User: The target is a polyketide synthase.

Target sequence: MVFWTPYTHRKGSSVYRTLIVARMDPGDAGAVAEAFARSDQTELPRMLGVHGRALFRFHDLYFHLVESRNEIAAPLDRVREHPLFTGLSSELARFVSPFSPDWQGPRDAMAQCFYTWESAESERATASPVARPASPGGR

Starting minibinder: SREVERLMRLLEELIAFAERQNKAHRVFKDRLEELYEELRRRGPGLELLEALLSAVQSYESFMKWVFPKAAEEAGPLIEEIKRRLERMIREARR

This is the structural model for those sequences.
Amino acid sequence: MVFWTPYTHRKGSSVYRTLIVARMDPGDAGAVAEAFARSDQTELPRMLGVHGRALFRFHDLYFHLVESRNEIAAPLDRVREHPLFTGLSSELARFVSPFSPDWQGPRDAMAQCFYTWESAESERATASPVARPASPGGR
Amino acid sequence: SREVERLMRLLEELIAFAERQNKAHRVFKDRLEELYEELRRRGPGLELLEALLSAVQSYESFMKWVFPKAAEEAGPLIEEIKRRLERMIREARR
Repeated sequence: MVFWTPYTHRKGSSVYRTLIVARMDPGDAGAVAEAFARSDQTELPRMLGVHGRALFRFHDLYFHLVESRNEIAAPLDRVREHPLFTGLSSELARFVSPFSPDWQGPRDAMAQCFYTWESAESERATASPVARPASPGGR
Repeated sequence: SREVERLMRLLEELIAFAERQNKAHRVFKDRLEELYEELRRRGPGLELLEALLSAVQSYESFMKWVFPKAAEEAGPLIEEIKRRLERMIREARR
């Protein structure tokens, strides 16, 4: 039986990555980027623990990579009625739509992570020069 | 039958509601339309009624998460549809 983490993987000590997948007309990418640029100047990223974001377009597909201090599903649940979240969601709704009608929550838009890899050099760069950390971590 | 005709009118209202929204609602509208046409063509089978209930619940969940004002606006309509579907499913299982 193979185990995998559907939402994120941890890099070093404090980075989670979440990939959100949806549909978007390719011509709407500019408007979507502007909506996030405005939202990223608010408190919302800090409330979610988000410190990095990248948006990708491929044909009519939209990919949203989120980098965060913590797994984001629980913080999303806490802010779901917050005006900054609902305001952003309302703006995005004109352009971004769910991939599937089988939808019960935001997790249904999140891709499952089924493989991660970090080079030994990347791990060494985050570790203290004094010693290998006491946290050899599977991650 | 009168029960099916009443359900179909309520589904038409929900589909029209979804069409007035933005494109994010479209995948749910399209699924509801697909199942509505199947209901009109074949009548109420258990599997179809269960698929309708699932589709309505998914659309409701999406709106509650993403568009709470839309969820509030469609709330009474959705509750009536779910109530009728649940009753029809119970009757179909007897």

Advisor: Every structure and binding effect described here is predicted, not measured.

User: Does the binder mutant R31P/F62M improve on the starting design?

Advisor: No, the prediction is a regression. Binder Arg31 rests against target Pro101, and binder Phe62 against target Pro98 and Trp103. The mutant cannot be placed reliably on the target. Proline may disrupt the binder's second helix, but either substitution could be responsible.

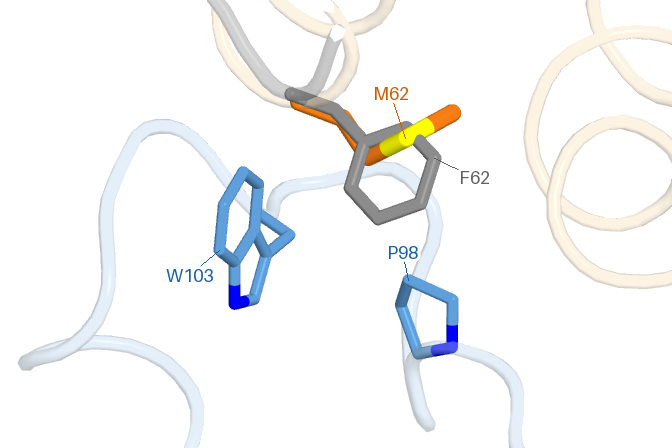
F62M by target Pro98 and Trp103, with the old side chain gray, the new one orange and target residues blue. Only one of the repeated predictions is pictured each time, with dashes for its possible hydrogen bonds; the discussion ignores those that don't recur across predictions.

User: Does S58R/S61R cost us anything in binding?

Advisor: Yes, predicted binding drops. Both serines, in the binder's third helix, touch target Trp103, and Ser61 also meets target Gln104. No dependable pose emerges with the arginines, which may be too bulky there.

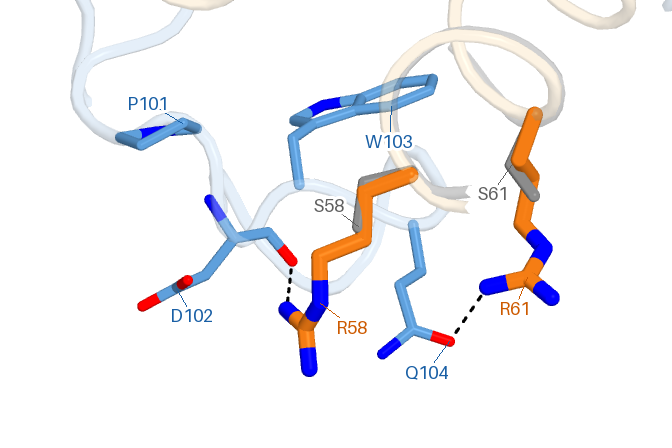
S58R/S61R beside target Pro101 through Gln104.

User: Is F28M/V66I likely to make the binder stickier?

Advisor: No, it is predicted to be less sticky. Binder Phe28, in the second helix, nestles against target Pro98, Pro101 and Trp103, while binder Val66, in the third, only grazes target Ser89. The new contacts are uncertain, but methionine may fit those rings less well than an aromatic face does.

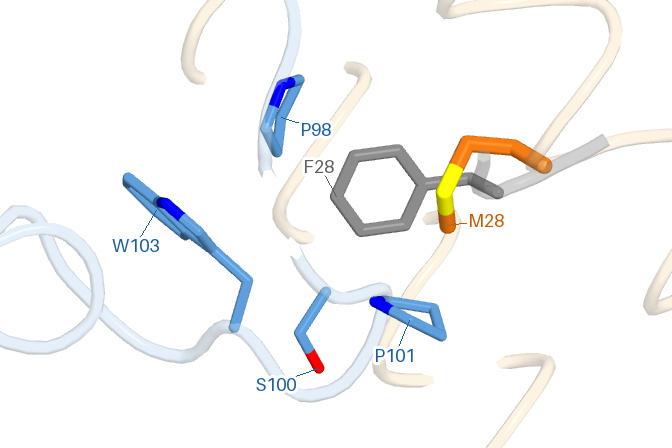
F28M overlaid on the earlier pose, near target Pro98, Pro101 and Trp103.

User: How would R31Q/F62I change engagement with the target?

Advisor: It weakens predicted engagement. The binder again loses the arginine beside target Pro101 and the phenylalanine beside target Pro98 and Trp103, and its placement becomes unclear. Changing this pair is unfavorable even without a proline.

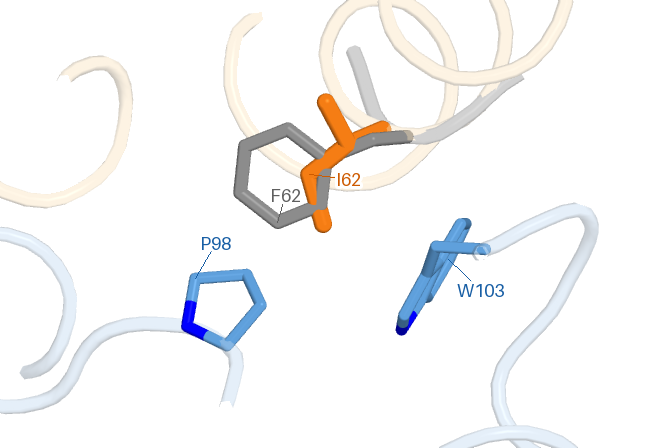
F62I beside target Pro98 and Trp103.

User: What does F28M/P68K do to affinity?

Advisor: It reduces predicted affinity. Binder Pro68, in the fourth helix, has no lasting target contact, and the mutant has no trustworthy pose. Both mutants containing F28M fare worse, which suggests that the ring matters without isolating its effect.

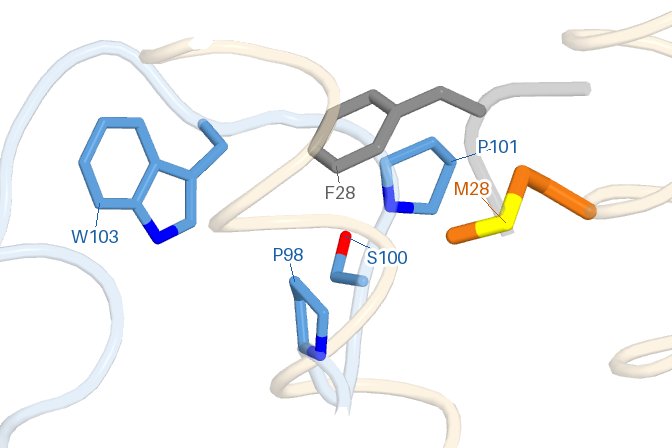
F28M superimposed on the earlier pose, by target Pro98, Pro101 and Trp103.

User: Say whether F28W/S58W hurts or helps binding.

Advisor: It hurts predicted binding. Both original binder residues touch target Trp103, so two tryptophans might crowd it, though the mutant's structure is too uncertain to tell.

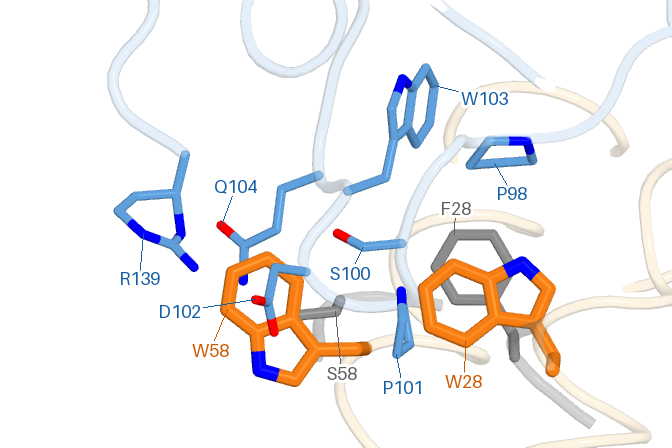
F28W/S58W near target Pro98, Pro101, Trp103 and Gln104.

User: Does V66F represent an improvement?

Advisor: Yes, a predicted improvement, and it becomes the current lead. Where binder Val66 only brushed target Ser89, Phe66 reaches target Phe85 and Trp103. The added aromatic packing probably explains the gain, outweighing a lost contact between binder Ala24 and target Ser97.

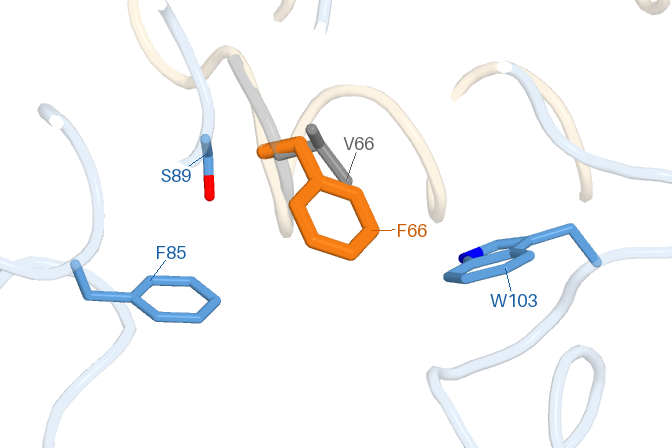
V66F among target Phe85, Ser89 and Trp103.

User: Does S58I/F62I cost the current lead any binding?

Advisor: Yes, the predicted loss is large. In the lead, binder Ser58 hydrogen-bonds to the backbone of target Pro101 and Trp103. The mutant's pose is unresolved, but isoleucine offers neither that hydroxyl nor the flat ring of binder Phe62, and both losses may contribute.

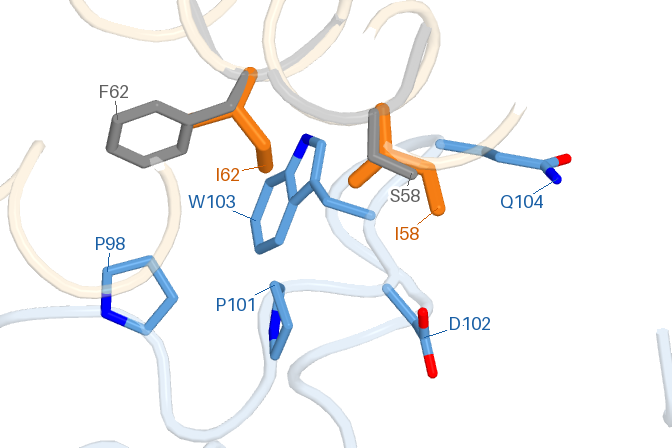
S58I/F62I overlaid on the earlier pose, near target Pro98, Pro101 and Trp103.

User: Is I15M likely to make the binder stickier?

Advisor: No, it is predicted to be far less sticky. Ile15, in the binder's first helix, makes no consistent contact with the target, and the mutant gives no reliable pose. The contacts do not explain this result.

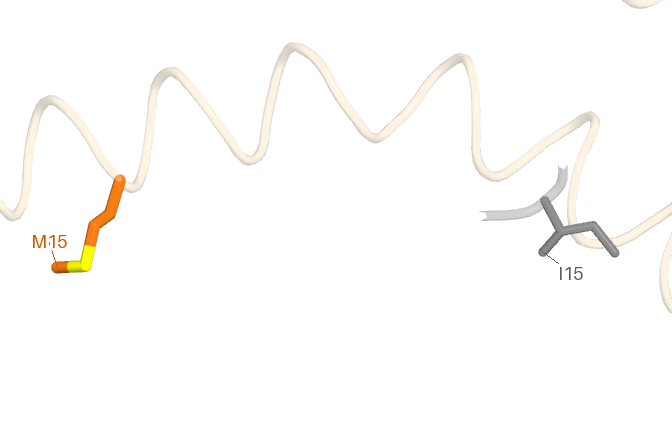
I15M overlaid on the earlier pose, with no target residue close enough to draw.

User: How would V27L/F66I change engagement?

Advisor: It greatly weakens modelled engagement. Binder Val27, in the second helix, fits against target Pro98, Ser100 and Pro101. Leucine might crowd that loop, while F66I removes the ring that meets target Phe85 and Trp103. With the new placement uncertain, both explanations are tentative.

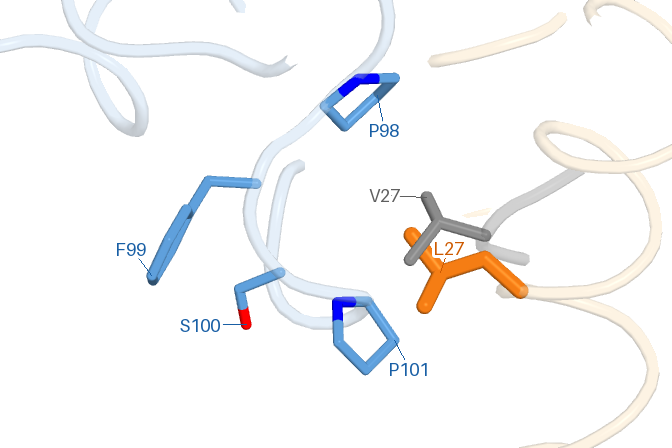
V27L beside target Pro98 through Pro101.

User: What does F28D/F62E do to affinity?

Advisor: It sharply reduces expected affinity. Both binder phenylalanines cover target Pro98 and Trp103, and no convincing complex is predicted with acids in their place. Burying charges against those largely nonpolar rings is probably costly.

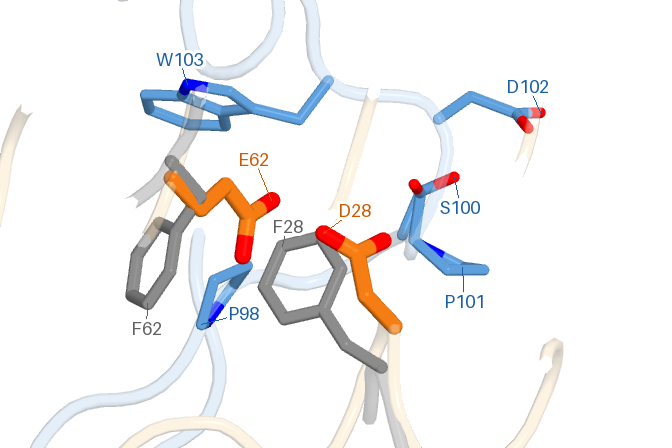
F28D/F62E superimposed on the earlier pose, by target Pro98, Pro101 and Trp103.

User: Say whether F28N/F66L hurts or helps.

Advisor: It hurts predicted binding badly. The binder trades two rings that flank target Trp103 for a small polar group and a branched aliphatic one. The resulting contacts are unclear, but lost aromatic packing is a plausible cause.

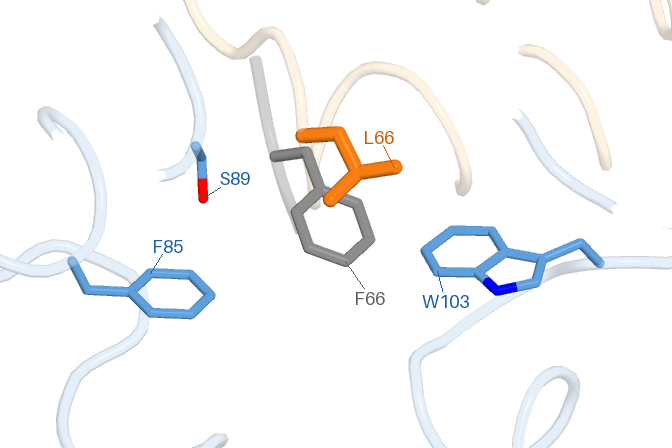
F66L near target Phe85, Ser89 and Trp103.

User: Is S61Y/W65Y an improvement?

Advisor: No, a predicted regression. Binder Trp65, in the third helix, spans target Leu76, Asp77, Arg80 and Pro106. Tyr65 trades the first two for target Phe85 and Trp103. Binder Tyr61 keeps target Gln104 and adds Trp103, and binder Lys23 gains a backbone hydrogen bond to target Ala93. Tryptophan's broader reach may be worth more than these additions, though neither substitution appears alone.

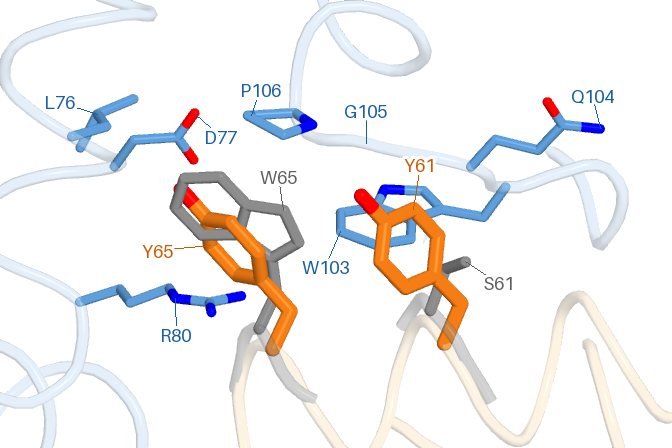
S61Y/W65Y with target Leu76, Asp77, Arg80 and Trp103 through Pro106.

User: Does N22P/A74S cost us any binding?

Advisor: No, it gains predicted binding, and both substitutions join the current lead. Binder Pro22 touches target Ala93 as the asparagine did, while binder position 74, in the fourth helix, still has no steady contact. Backbone hydrogen bonds appear from binder Lys23 to target Ala93 and from binder Lys64 to target Arg80. Proline may stiffen its loop in a useful shape, but A74S could also contribute.

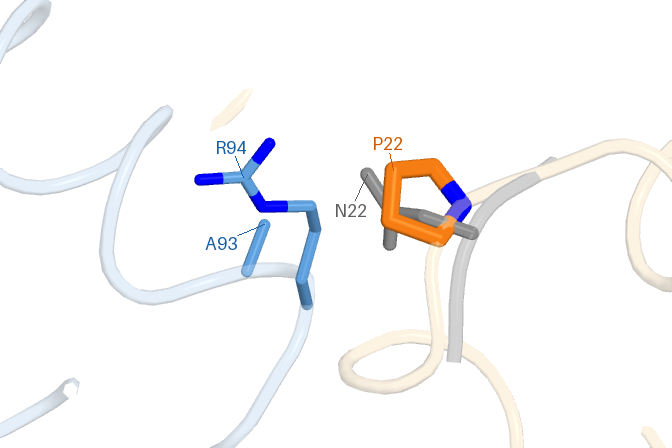
N22P beside target Ala93 and Arg94.

User: Is P22V likely to make the binder stickier?

Advisor: No, it is expected to be much less sticky. Binder Pro22 lies against target Ala93, and with valine the complex becomes uncertain. This lone substitution shows that the lead depends on the proline, perhaps for its constrained backbone.

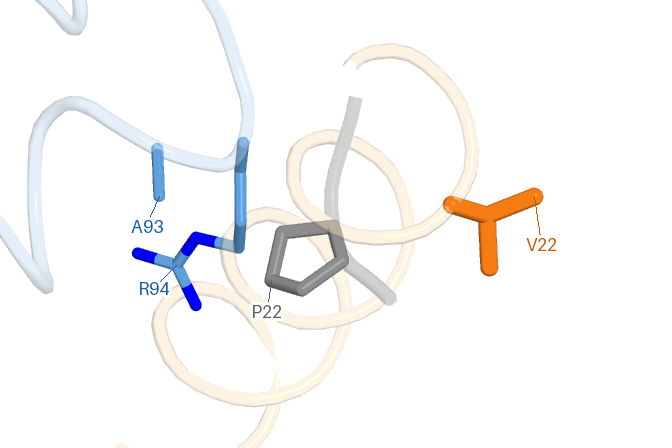
P22V overlaid on the earlier pose, beside target Ala93 and Arg94.

User: How would R31M/S61V change engagement?

Advisor: It weakens computed engagement severely. Binder Met31 still meets target Pro101, and binder Val61 still meets target Trp103 and Gln104. The hydrogen bond from binder Lys64 to target Arg80 disappears, but the contacts hardly account for so large a drop.

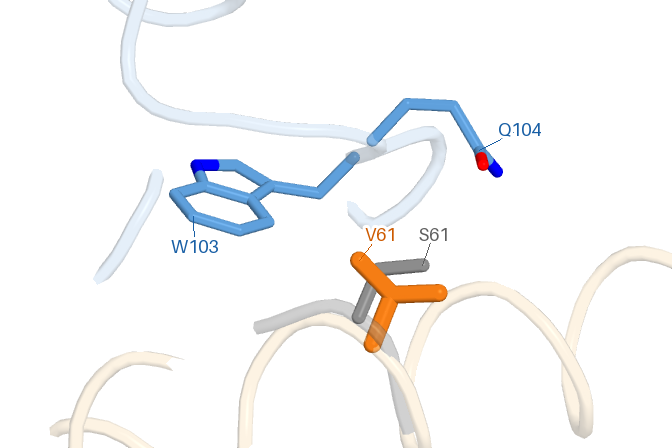
S61V next to target Trp103 and Gln104.

User: What does V27A/S58T do to affinity?

Advisor: It greatly reduces predicted affinity. Alanine offers less surface to target Pro98, Ser100 and Pro101. Threonine keeps a hydroxyl, but its methyl might disturb hydrogen bonding to the target backbone. There is no reliable pose to distinguish these possibilities.

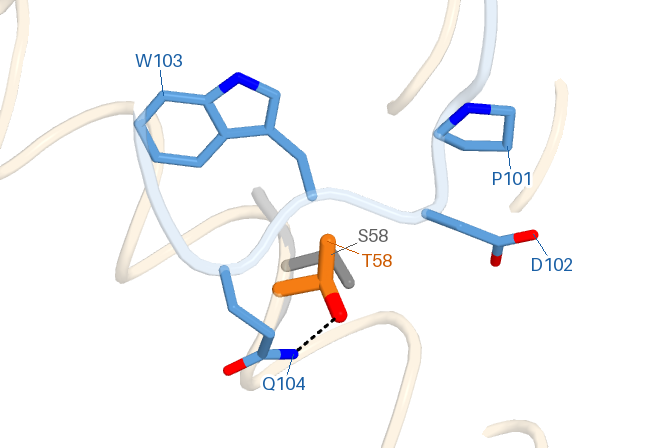
S58T beside target Pro101 through Gln104.

User: Say whether E13R/F67E hurts or helps.

Advisor: It helps predicted binding, and both substitutions enter the current lead. Binder Glu67, in a loop, touches target Ala93 as the phenylalanine did, and binder position 13, in the first helix, has no steady contact either way. Binder Lys23 loses contact with target Phe95, and binder Lys64 its bond to target Arg80. The contacts leave the gain unexplained.

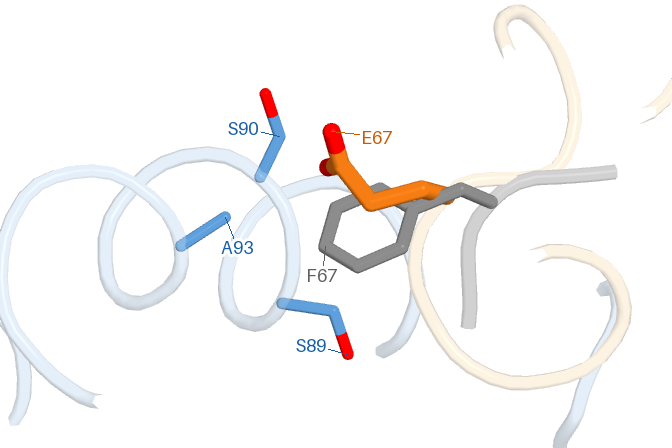
F67E near target Ser89, Ser90 and Ala93.

User: Does I15M improve this lead?

Advisor: No, predicted binding is about the same, so the substitution is not kept. Binder Met15, like the isoleucine, has no steady target contact, although binder Ala24 now touches target Ser97 and binder Phe66 adds target Ser89. Given its earlier large loss, the effect of I15M appears to depend on the surrounding sequence.

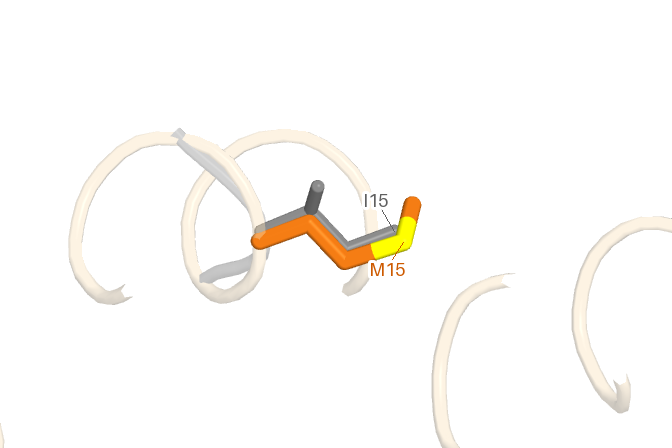
I15M, with no target residue near enough to show.

User: Which design is best overall?

Advisor: The one carrying E13R/N22P/V66F/F67E/A74S. It is predicted to bind far better than the starting design, and its interface is modelled with confidence.

Final sequence: SREVERLMRLLERLIAFAERQPKAHRVFKDRLEELYEELRRRGPGLELLEALLSAVQSYESFMKWFEPKAAEESGPLIEEIKRRLERMIREARR

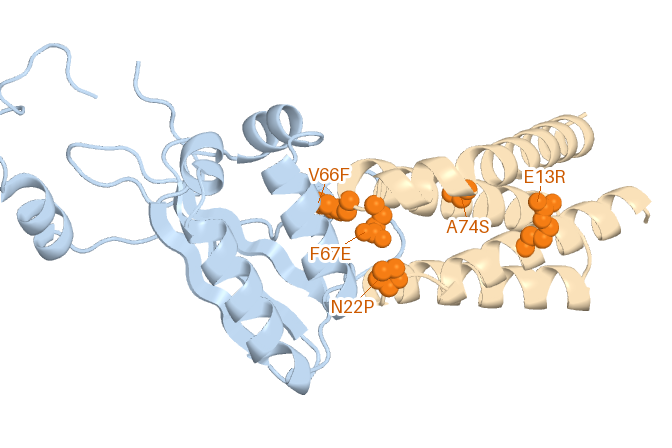
The final complex, with the target pale blue, the binder pale orange and side chains that differ from the start as orange spheres.

User: What does this target want from a binder?

Advisor: The predictions favor aromatic side chains around target Trp103. Binder Phe28 and Phe62 cover it together with target Pro98, binder Phe66 links it to target Phe85, and binder Trp65 extends to target Leu76, Asp77, Arg80 and Pro106. Of these, only Phe66 has its benefit isolated by a single substitution.

Along the target loop from Pro98 to Gln104, they favor the binder's compact Val27, long Arg31 and small Ser58 and Ser61, with Ser58 hydrogen-bonding to the target backbone. Near target Ala93, they favor a rigid proline at binder position 22, followed by backbone hydrogen bonds from Lys23 and Ala24. That lysine also forms salt bridges with target Asp25 and Asp28. Binder position 67 needs no ring, at least alongside Arg13.

Mostly through paired substitutions, the predictions argue against replacing the binder's central rings with aliphatic, polar or acidic groups, enlarging its two interface serines, resizing Val27, or giving up Pro22, Arg31 or Trp65.